Researcher: The starting design is a 63-residue minibinder against the terminase small subunit of Serratia plymuthica.

Target sequence: MRKIRAQAEAQELKNDIERGDVVDRQFCMLALLRIAGDIRSLLGGMPLSMRKRFPELESHHIEFLKCEIVKVMNKAEGLDELLPDLLEEYQRQSSV

Starting design: NEEKEMIKKYLRQFYSLKSRGQAALAILKKKSKNKEKVKEIEKTLKEIEKGMDILIEMFEKKL

The predicted pose of the binder on its target:
Amino acid sequence: MRKIRAQAEAQELKNDIERGDVVDRQFCMLALLRIAGDIRSLLGGMPLSMRKRFPELESHHIEFLKCEIVKVMNKAEGLDELLPDLLEEYQRQSSV
Amino acid sequence: NEEKEMIKKYLRQFYSLKSRGQAALAILKKKSKNKEKVKEIEKTLKEIEKGMDILIEMFEKKL
Repeated sequence: MRKIRAQAEAQELKNDIERGDVVDRQFCMLALLRIAGDIRSLLGGMPLSMRKRFPELESHHIEFLKCEIVKVMNKAEGLDELLPDLLEEYQRQSSV
Repeated sequence: NEEKEMIKKYLRQFYSLKSRGQAALAILKKKSKNKEKVKEIEKTLKEIEKGMDILIEMFEKKL
């Protein structure tokens, strides 16, 4: 009785450790995808909001802001391209 | 004032995004065996951080 229960508890601990590793990597990849989406949401509306709240801003200040935003959004698109393929490959390797 | 509070909101979101990205990358570097893919992700994240740092500097100068 005690020996069998101890073996089952040891196996459950090993399963939890392995499951935790898989979840940690998937969670990090999903978190990075969410970050890319949050970046685009934040930056996409920013030039209009800034123009509305700061009407004293000159056109060249708004254009510089737009240019820098486009650069960041293009890099965030790079994350959207890299992470789904890696996550899908990882999920295939890790599925039961 | 309202303008400064909006700028503070943007700055908080920028710093939060940077912190979240750095934390996720650090875990991914420790846990992933596909080092080539992790390097590509790290490079992309660093380029994003550079762009966000420029935006952060613009907003901090308005405060």

How does it sit on the target?

Modeller: All structures and binding effects here are computed, not measured. The binder lays two helices against a mostly helical surface. From its first, Tyr10, Phe14 and Leu17 meet a hydrophobic stretch that includes target Ile39, Leu42 and Met46. Its second runs from target Leu86 past Lys75 to Phe64. Binder Arg20, Lys31 and Glu47 add salt bridges. This design is the reference until a step betters it.

Researcher: The first step is Leu55Glu, in the binder's second helix. What happens?

Modeller: Leu55 rests against target Leu43 and Ile69. The substitution is predicted to be damaging, and no reliable bound arrangement emerges. Burying a carboxylate among hydrophobic side chains probably strips away its water without compensation. Leucine stays.

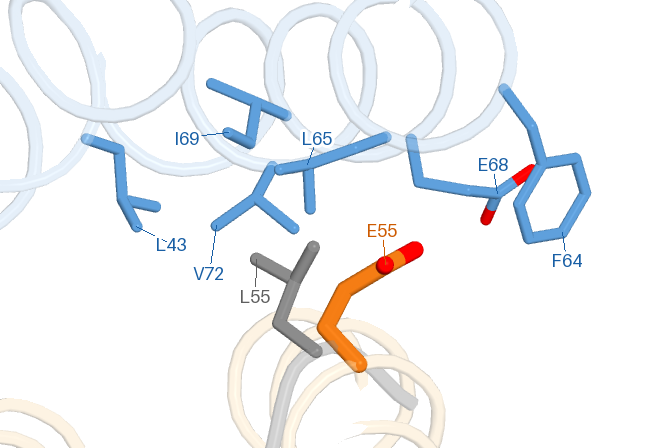
Leu55Glu near target Leu43 and Ile69, with the old side chain gray, the new one orange and target residues blue. Here and below, any dashes link polar atoms that lie close in one sampled model; some don't hold up in repeat predictions, and the text doesn't count them.

Researcher: What about Leu17Tyr, in the first helix?

Modeller: Leu17 touches target Ile35 and Ile39. Predicted binding is reduced, so the reference stands. The binder cannot be placed with confidence, but a bulky, rigid ring may fit poorly against these branched side chains.

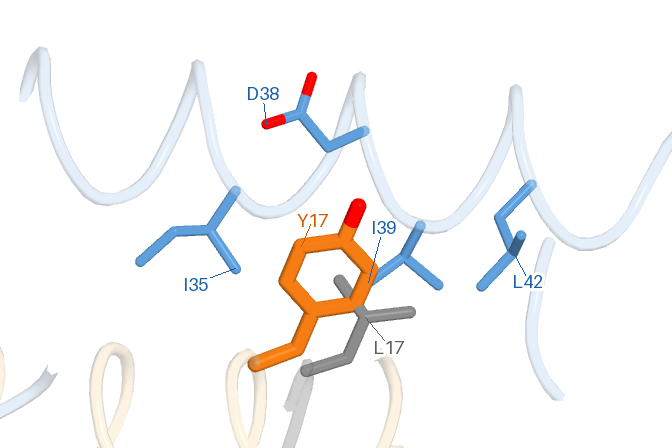
Leu17Tyr beside target Ile35, Asp38, Ile39 and Leu42.

Researcher: And Lys31Met/Leu55Gly together?

Modeller: Binder Lys31, late in the first helix, forms a salt bridge with target Asp21 and lies against Arg25, with which it shares a backbone hydrogen bond. Leu55 meets target Leu43 and Ile69. The pair is predicted to be harmful and is dropped. Its placement is uncertain. Glycine removes a hydrophobic side chain and tends to loosen helices, a plausible cause, though neither substitution is isolated.

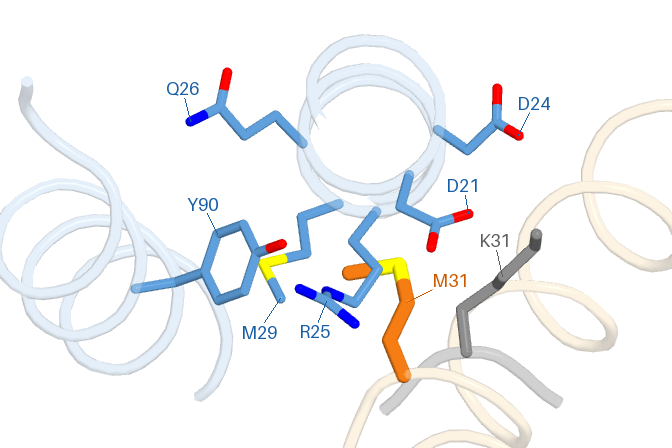
Lys31Met, overlaid on the earlier design's pose, near target Asp21, Asp24 and Arg25.

Researcher: How does Leu28Met/Glu40Lys fare, with a change in each helix?

Modeller: Binder Leu28 contacts target Met29, and Glu40 contacts target Leu82. Predicted binding is essentially unchanged. Met28 reaches target Cys28 and Leu32 as well as Met29, while Lys40 still touches target Leu82. Elsewhere, binder Ile27 meets target Ile17 and binder Ser32 hydrogen-bonds to target Tyr90, but binder Glu3 approaches the like charge of target Glu56. Gains and costs may cancel, and the pair is not kept.

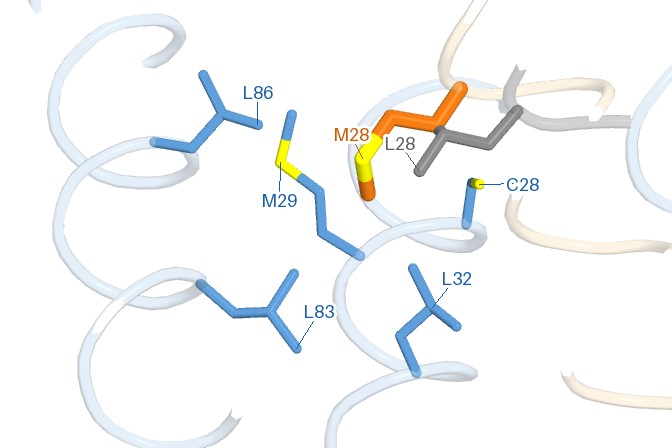
Leu28Met with target Cys28, Met29 and Leu32.

Researcher: What does Lys31Tyr do?

Modeller: It replaces the lysine that engages target Asp21 and Arg25, and is predicted to be tolerated, without displacing the reference. Tyrosine retains the contact and backbone hydrogen bond with Arg25. The salt bridge goes, as does binder Leu45's contact with target Leu32. That charge pair therefore seems dispensable, perhaps because water competes for it.

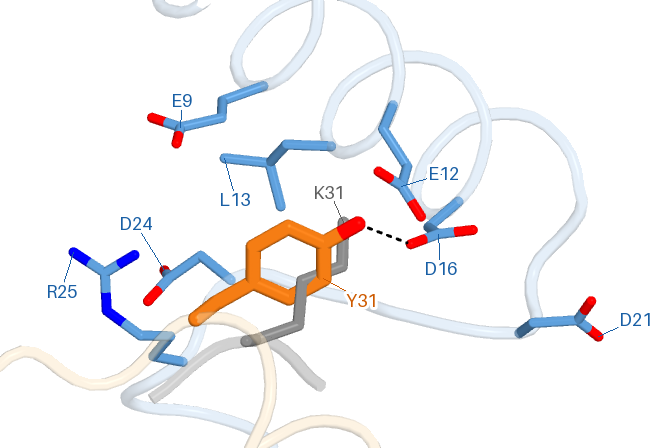
Lys31Tyr near target Asp21, Asp24 and Arg25.

Researcher: Next is Leu28Ile/Leu55Gly. What is the result?

Modeller: Leu28 lies against target Met29, and Leu55 against target Leu43 and Ile69. The modelled interface deteriorates, leaving no trustworthy pose, and both leucines stay. Gly55 is common to two unfavorable pairs, making it the likelier culprit, although isoleucine could contribute.

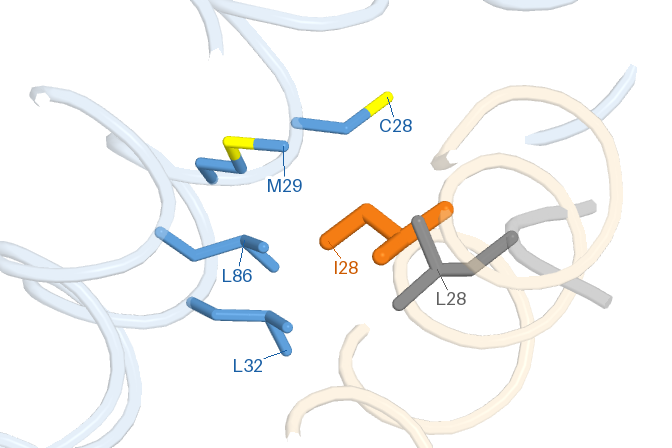
Leu28Ile beside target Cys28, Met29, Leu32 and Leu86.

Researcher: And Met6Leu/Tyr10Phe, early in the first helix?

Modeller: Met6 touches target Arg53, while Tyr10 covers target Leu42 and Met46. This step is predicted to be harmless, but offers no gain and is not carried forward. Both replacements keep those partners, Phe10 adds target Met50, and binder Leu55 loses target Leu43. The ring at position 10 probably matters more than its hydroxyl.

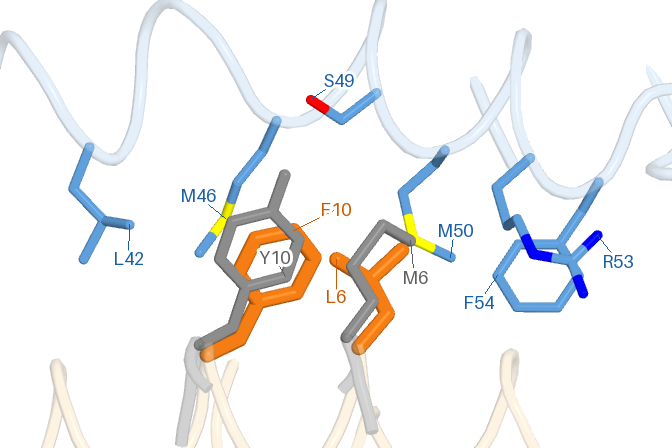
Met6Leu/Tyr10Phe with target Leu42, Met46, Met50 and Arg53.

Researcher: What about Thr44Ile, in the second helix?

Modeller: Thr44 sits against target Leu79. Predicted binding is greatly improved, and this becomes the reference. Ile44 spans target Lys75, Gly78 and Leu79. Binder Tyr10 gains target Met50, binder Ile48 gains target Ile39, and binder Ser32 hydrogen-bonds to target Tyr90, while binder Leu55 loses target Ile69. Glycine has no side chain, so Gly78 likely leaves a hollow that the larger, nonpolar isoleucine fills better than threonine.

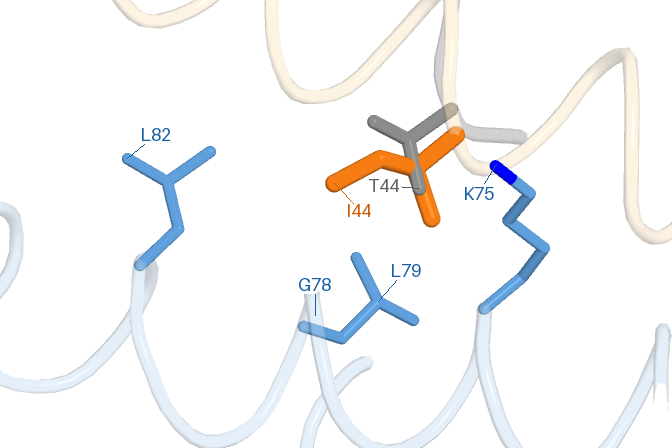
Thr44Ile alongside target Lys75, Gly78, Leu79 and Leu82.

Researcher: From there, what does Arg20Met/Ile44Thr do?

Modeller: Binder Arg20, in the first helix, leans on target Ile35 and forms a salt bridge with Asp38, though near the like charge of target Arg34. Ile44 covers the patch around target Gly78. The pair is predicted to be severely damaging, with no dependable placement, and is discarded. Restoring threonine presumably surrenders the previous gain. The starting design has a defined pose even with threonine, however, so losing arginine probably costs something too.

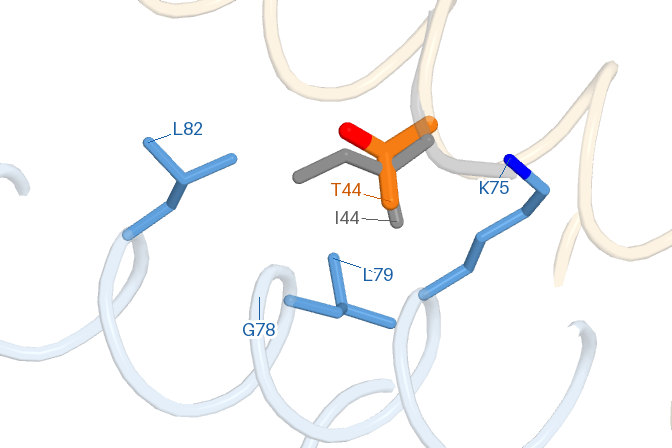
Ile44Thr facing target Lys75, Gly78, Leu79 and Leu82.

Researcher: How about Ile41Trp, a helical turn from position 44?

Modeller: In the reference, Ile41 nestles against target Leu82 and Leu83. The modelled interface deteriorates sharply, so isoleucine remains. There is no convincing complex to inspect, but the indole may be too large for the space between the helices.

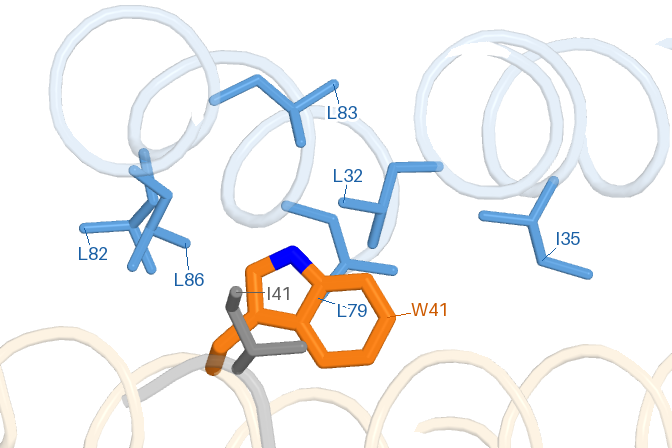
Ile41Trp among target Leu32, Leu79, Leu82 and Leu83.

Researcher: And Met58Leu, toward the end of that helix?

Modeller: Met58 contacts target Phe64 and Leu65. Predicted binding is greatly reduced, and methionine is retained. The variant's position is unresolved, so contacts cannot explain this. Both residues are hydrophobic, but methionine's flexible, unbranched chain may reach where leucine cannot.

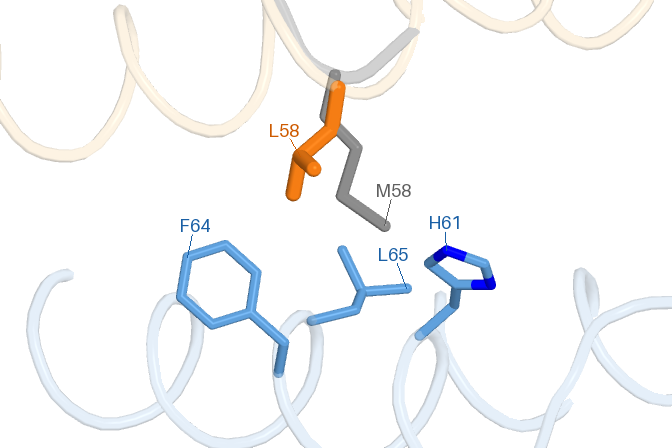
Met58Leu near target His61, Phe64 and Leu65.

Researcher: What does Leu55Glu do now that Ile44 is present?

Modeller: Here Leu55 touches target Leu43. The substitution is predicted to be very harmful and is left behind. Again no clear binding mode appears, suggesting that better packing elsewhere cannot pay for a charge in this hydrophobic patch.

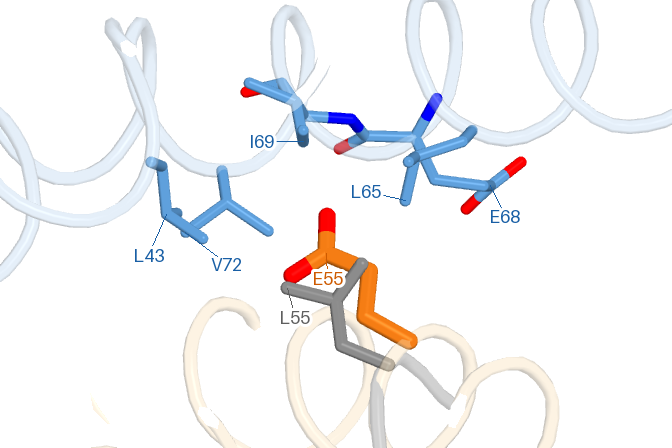
Leu55Glu with target Leu43, Leu65, Glu68, Ile69 and Val72.

Researcher: What happens with Arg20Trp alone?

Modeller: Arg20 lies along target Ile35, near Arg34, and pairs with target Asp38. Predicted binding is strongly reduced, with no credible pose, so arginine stays. Tryptophan cannot form the salt bridge and may also crowd the site. Methionine lacks that charge too, which fits a role for the Asp38 pairing.

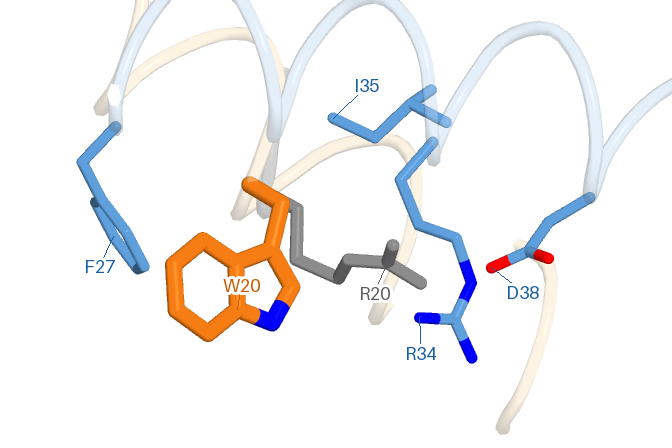
Arg20Trp beside target Phe27, Arg34, Ile35 and Asp38.

Researcher: And the pair Leu17Phe/Glu47Val?

Modeller: Leu17 now touches target Ile39, while Glu47, in the second helix, rests against target Lys75 and forms a salt bridge with it. Together the substitutions are predicted to be highly damaging, and neither is kept. The bound geometry is uncertain. A ring at position 17 echoes the tyrosine result, but valine also removes a charge pair and favors helices less, so either could be responsible.

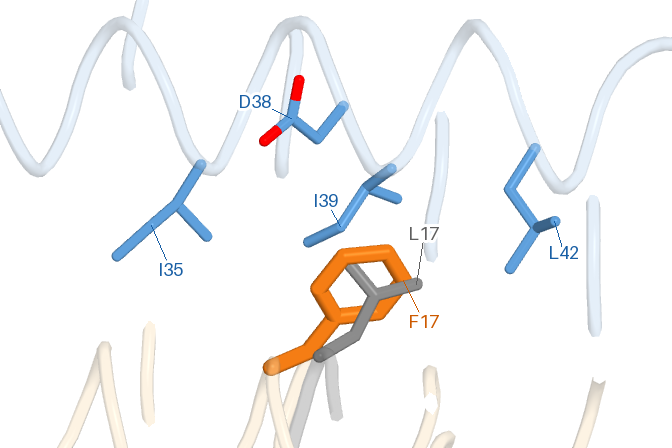
Leu17Phe near target Ile35, Asp38, Ile39 and Leu42.

Researcher: What comes of Leu55Pro?

Modeller: In the reference, Leu55 sits against target Leu43. The modelled interface deteriorates greatly, and leucine is kept. No well-defined complex emerges. Proline lacks the backbone amide hydrogen that a helix uses for hydrogen bonding, so it probably distorts the binder's second helix, besides giving up leucine's reach into the hydrophobic patch.

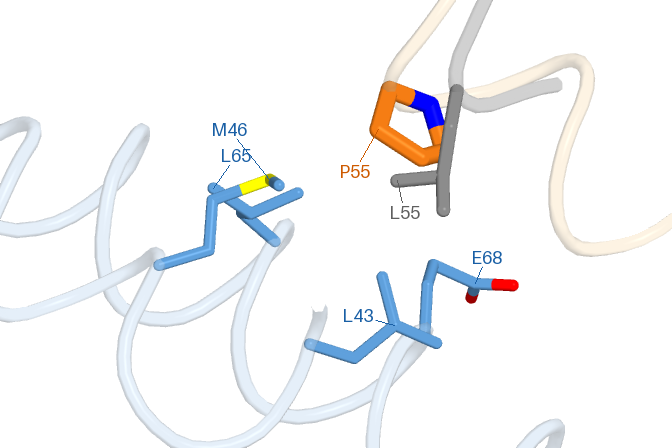
Leu55Pro beside target Leu43, Met46, Leu65 and Glu68.

Researcher: How does Lys8Arg/Glu47Asp fare?

Modeller: Lys8, in the binder's first helix, has no persistent target partner, and Glu47 pairs with target Lys75. The step is predicted to be advantageous, and both substitutions enter the reference. Arg8 likewise makes no lasting contact, Asp47 preserves the contact and salt bridge with Lys75, and binder Asn34 loses touch with target Leu86. These contacts do not explain the gain, and neither substitution can take the credit alone.

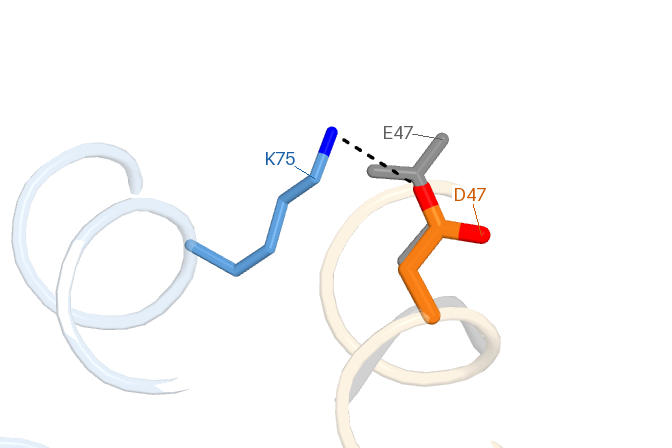
Glu47Asp next to target Lys75.

Researcher: What about Leu55Phe?

Modeller: Leu55 still lies against target Leu43. The modelled interface improves, and phenylalanine joins the reference. Phe55 keeps Leu43 and extends to target Met46, Leu65, Glu68, Ile69 and Val72. Binder Met6 trades target Ser49 for Phe54, binder Ile7 gains target Met50, and binder Lys62 reaches target Phe54. The ring appears to fill a largely hydrophobic pocket that leucine only partly occupies, which also fits the poor results with glutamate, glycine and proline there.

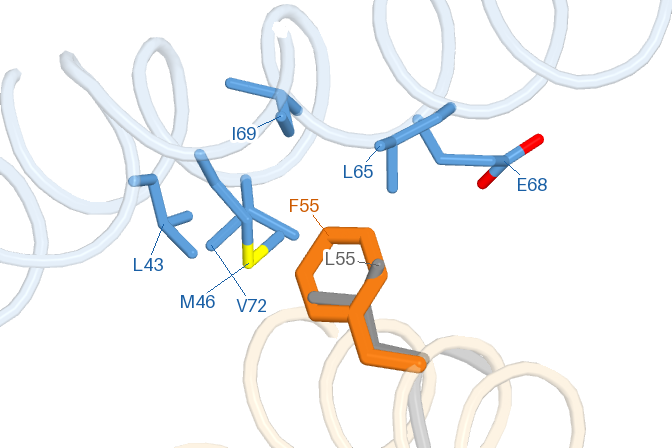
Leu55Phe among target Leu43, Met46, Leu65, Glu68, Ile69 and Val72.

Researcher: Which design comes out best overall?

Modeller: The one carrying Lys8Arg/Thr44Ile/Glu47Asp/Leu55Phe. Its predicted binding is greatly improved over the starting design, and its interface is modelled with confidence.

Final design: NEEKEMIRKYLRQFYSLKSRGQAALAILKKKSKNKEKVKEIEKILKDIEKGMDIFIEMFEKKL

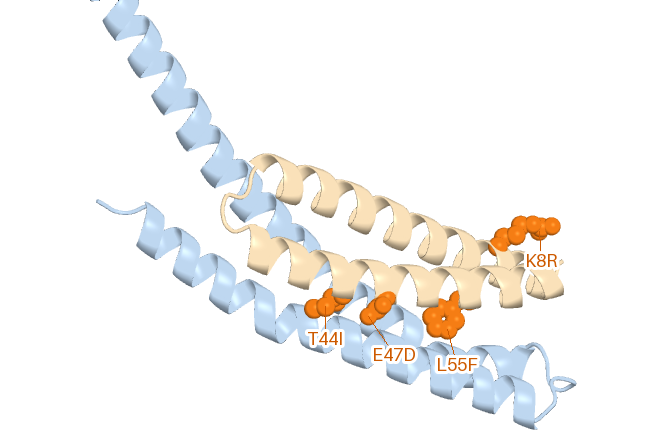
The whole final complex, with the target pale blue, the binder pale orange and the side chains that differ from the start as orange spheres.

Researcher: So what does this target want from a binder?

Modeller: The predictions favor two helices whose hydrophobic side chains are matched in size and shape to the target's surface. The clearest gains lie on the binder's second helix: isoleucine at position 44, over target Gly78 and Leu79, and phenylalanine at 55, in the pocket lined by target Leu43, Met46, Ile69 and Val72. They also favor keeping the medium-sized aliphatic side chains of binder Leu17 and Ile41, and the flexible binder Met58 against target Phe64 and Leu65.

Around that core, the preferred design has arginine at position 20 to pair with target Asp38, and an acidic residue at 47 facing target Lys75, though position 47 never changes alone. Binder positions 6, 10, 28, 31 and 40 appear more forgiving, since each accepts at least one replacement with little predicted effect.

The predictions argue against a negative charge or proline at 55, and probably glycine too. They also disfavor tryptophan at 20 or 41, leucine at 58, and tyrosine, perhaps any aromatic ring, at 17. Extra hydrophobic bulk is favored only where the target seems to leave room for it.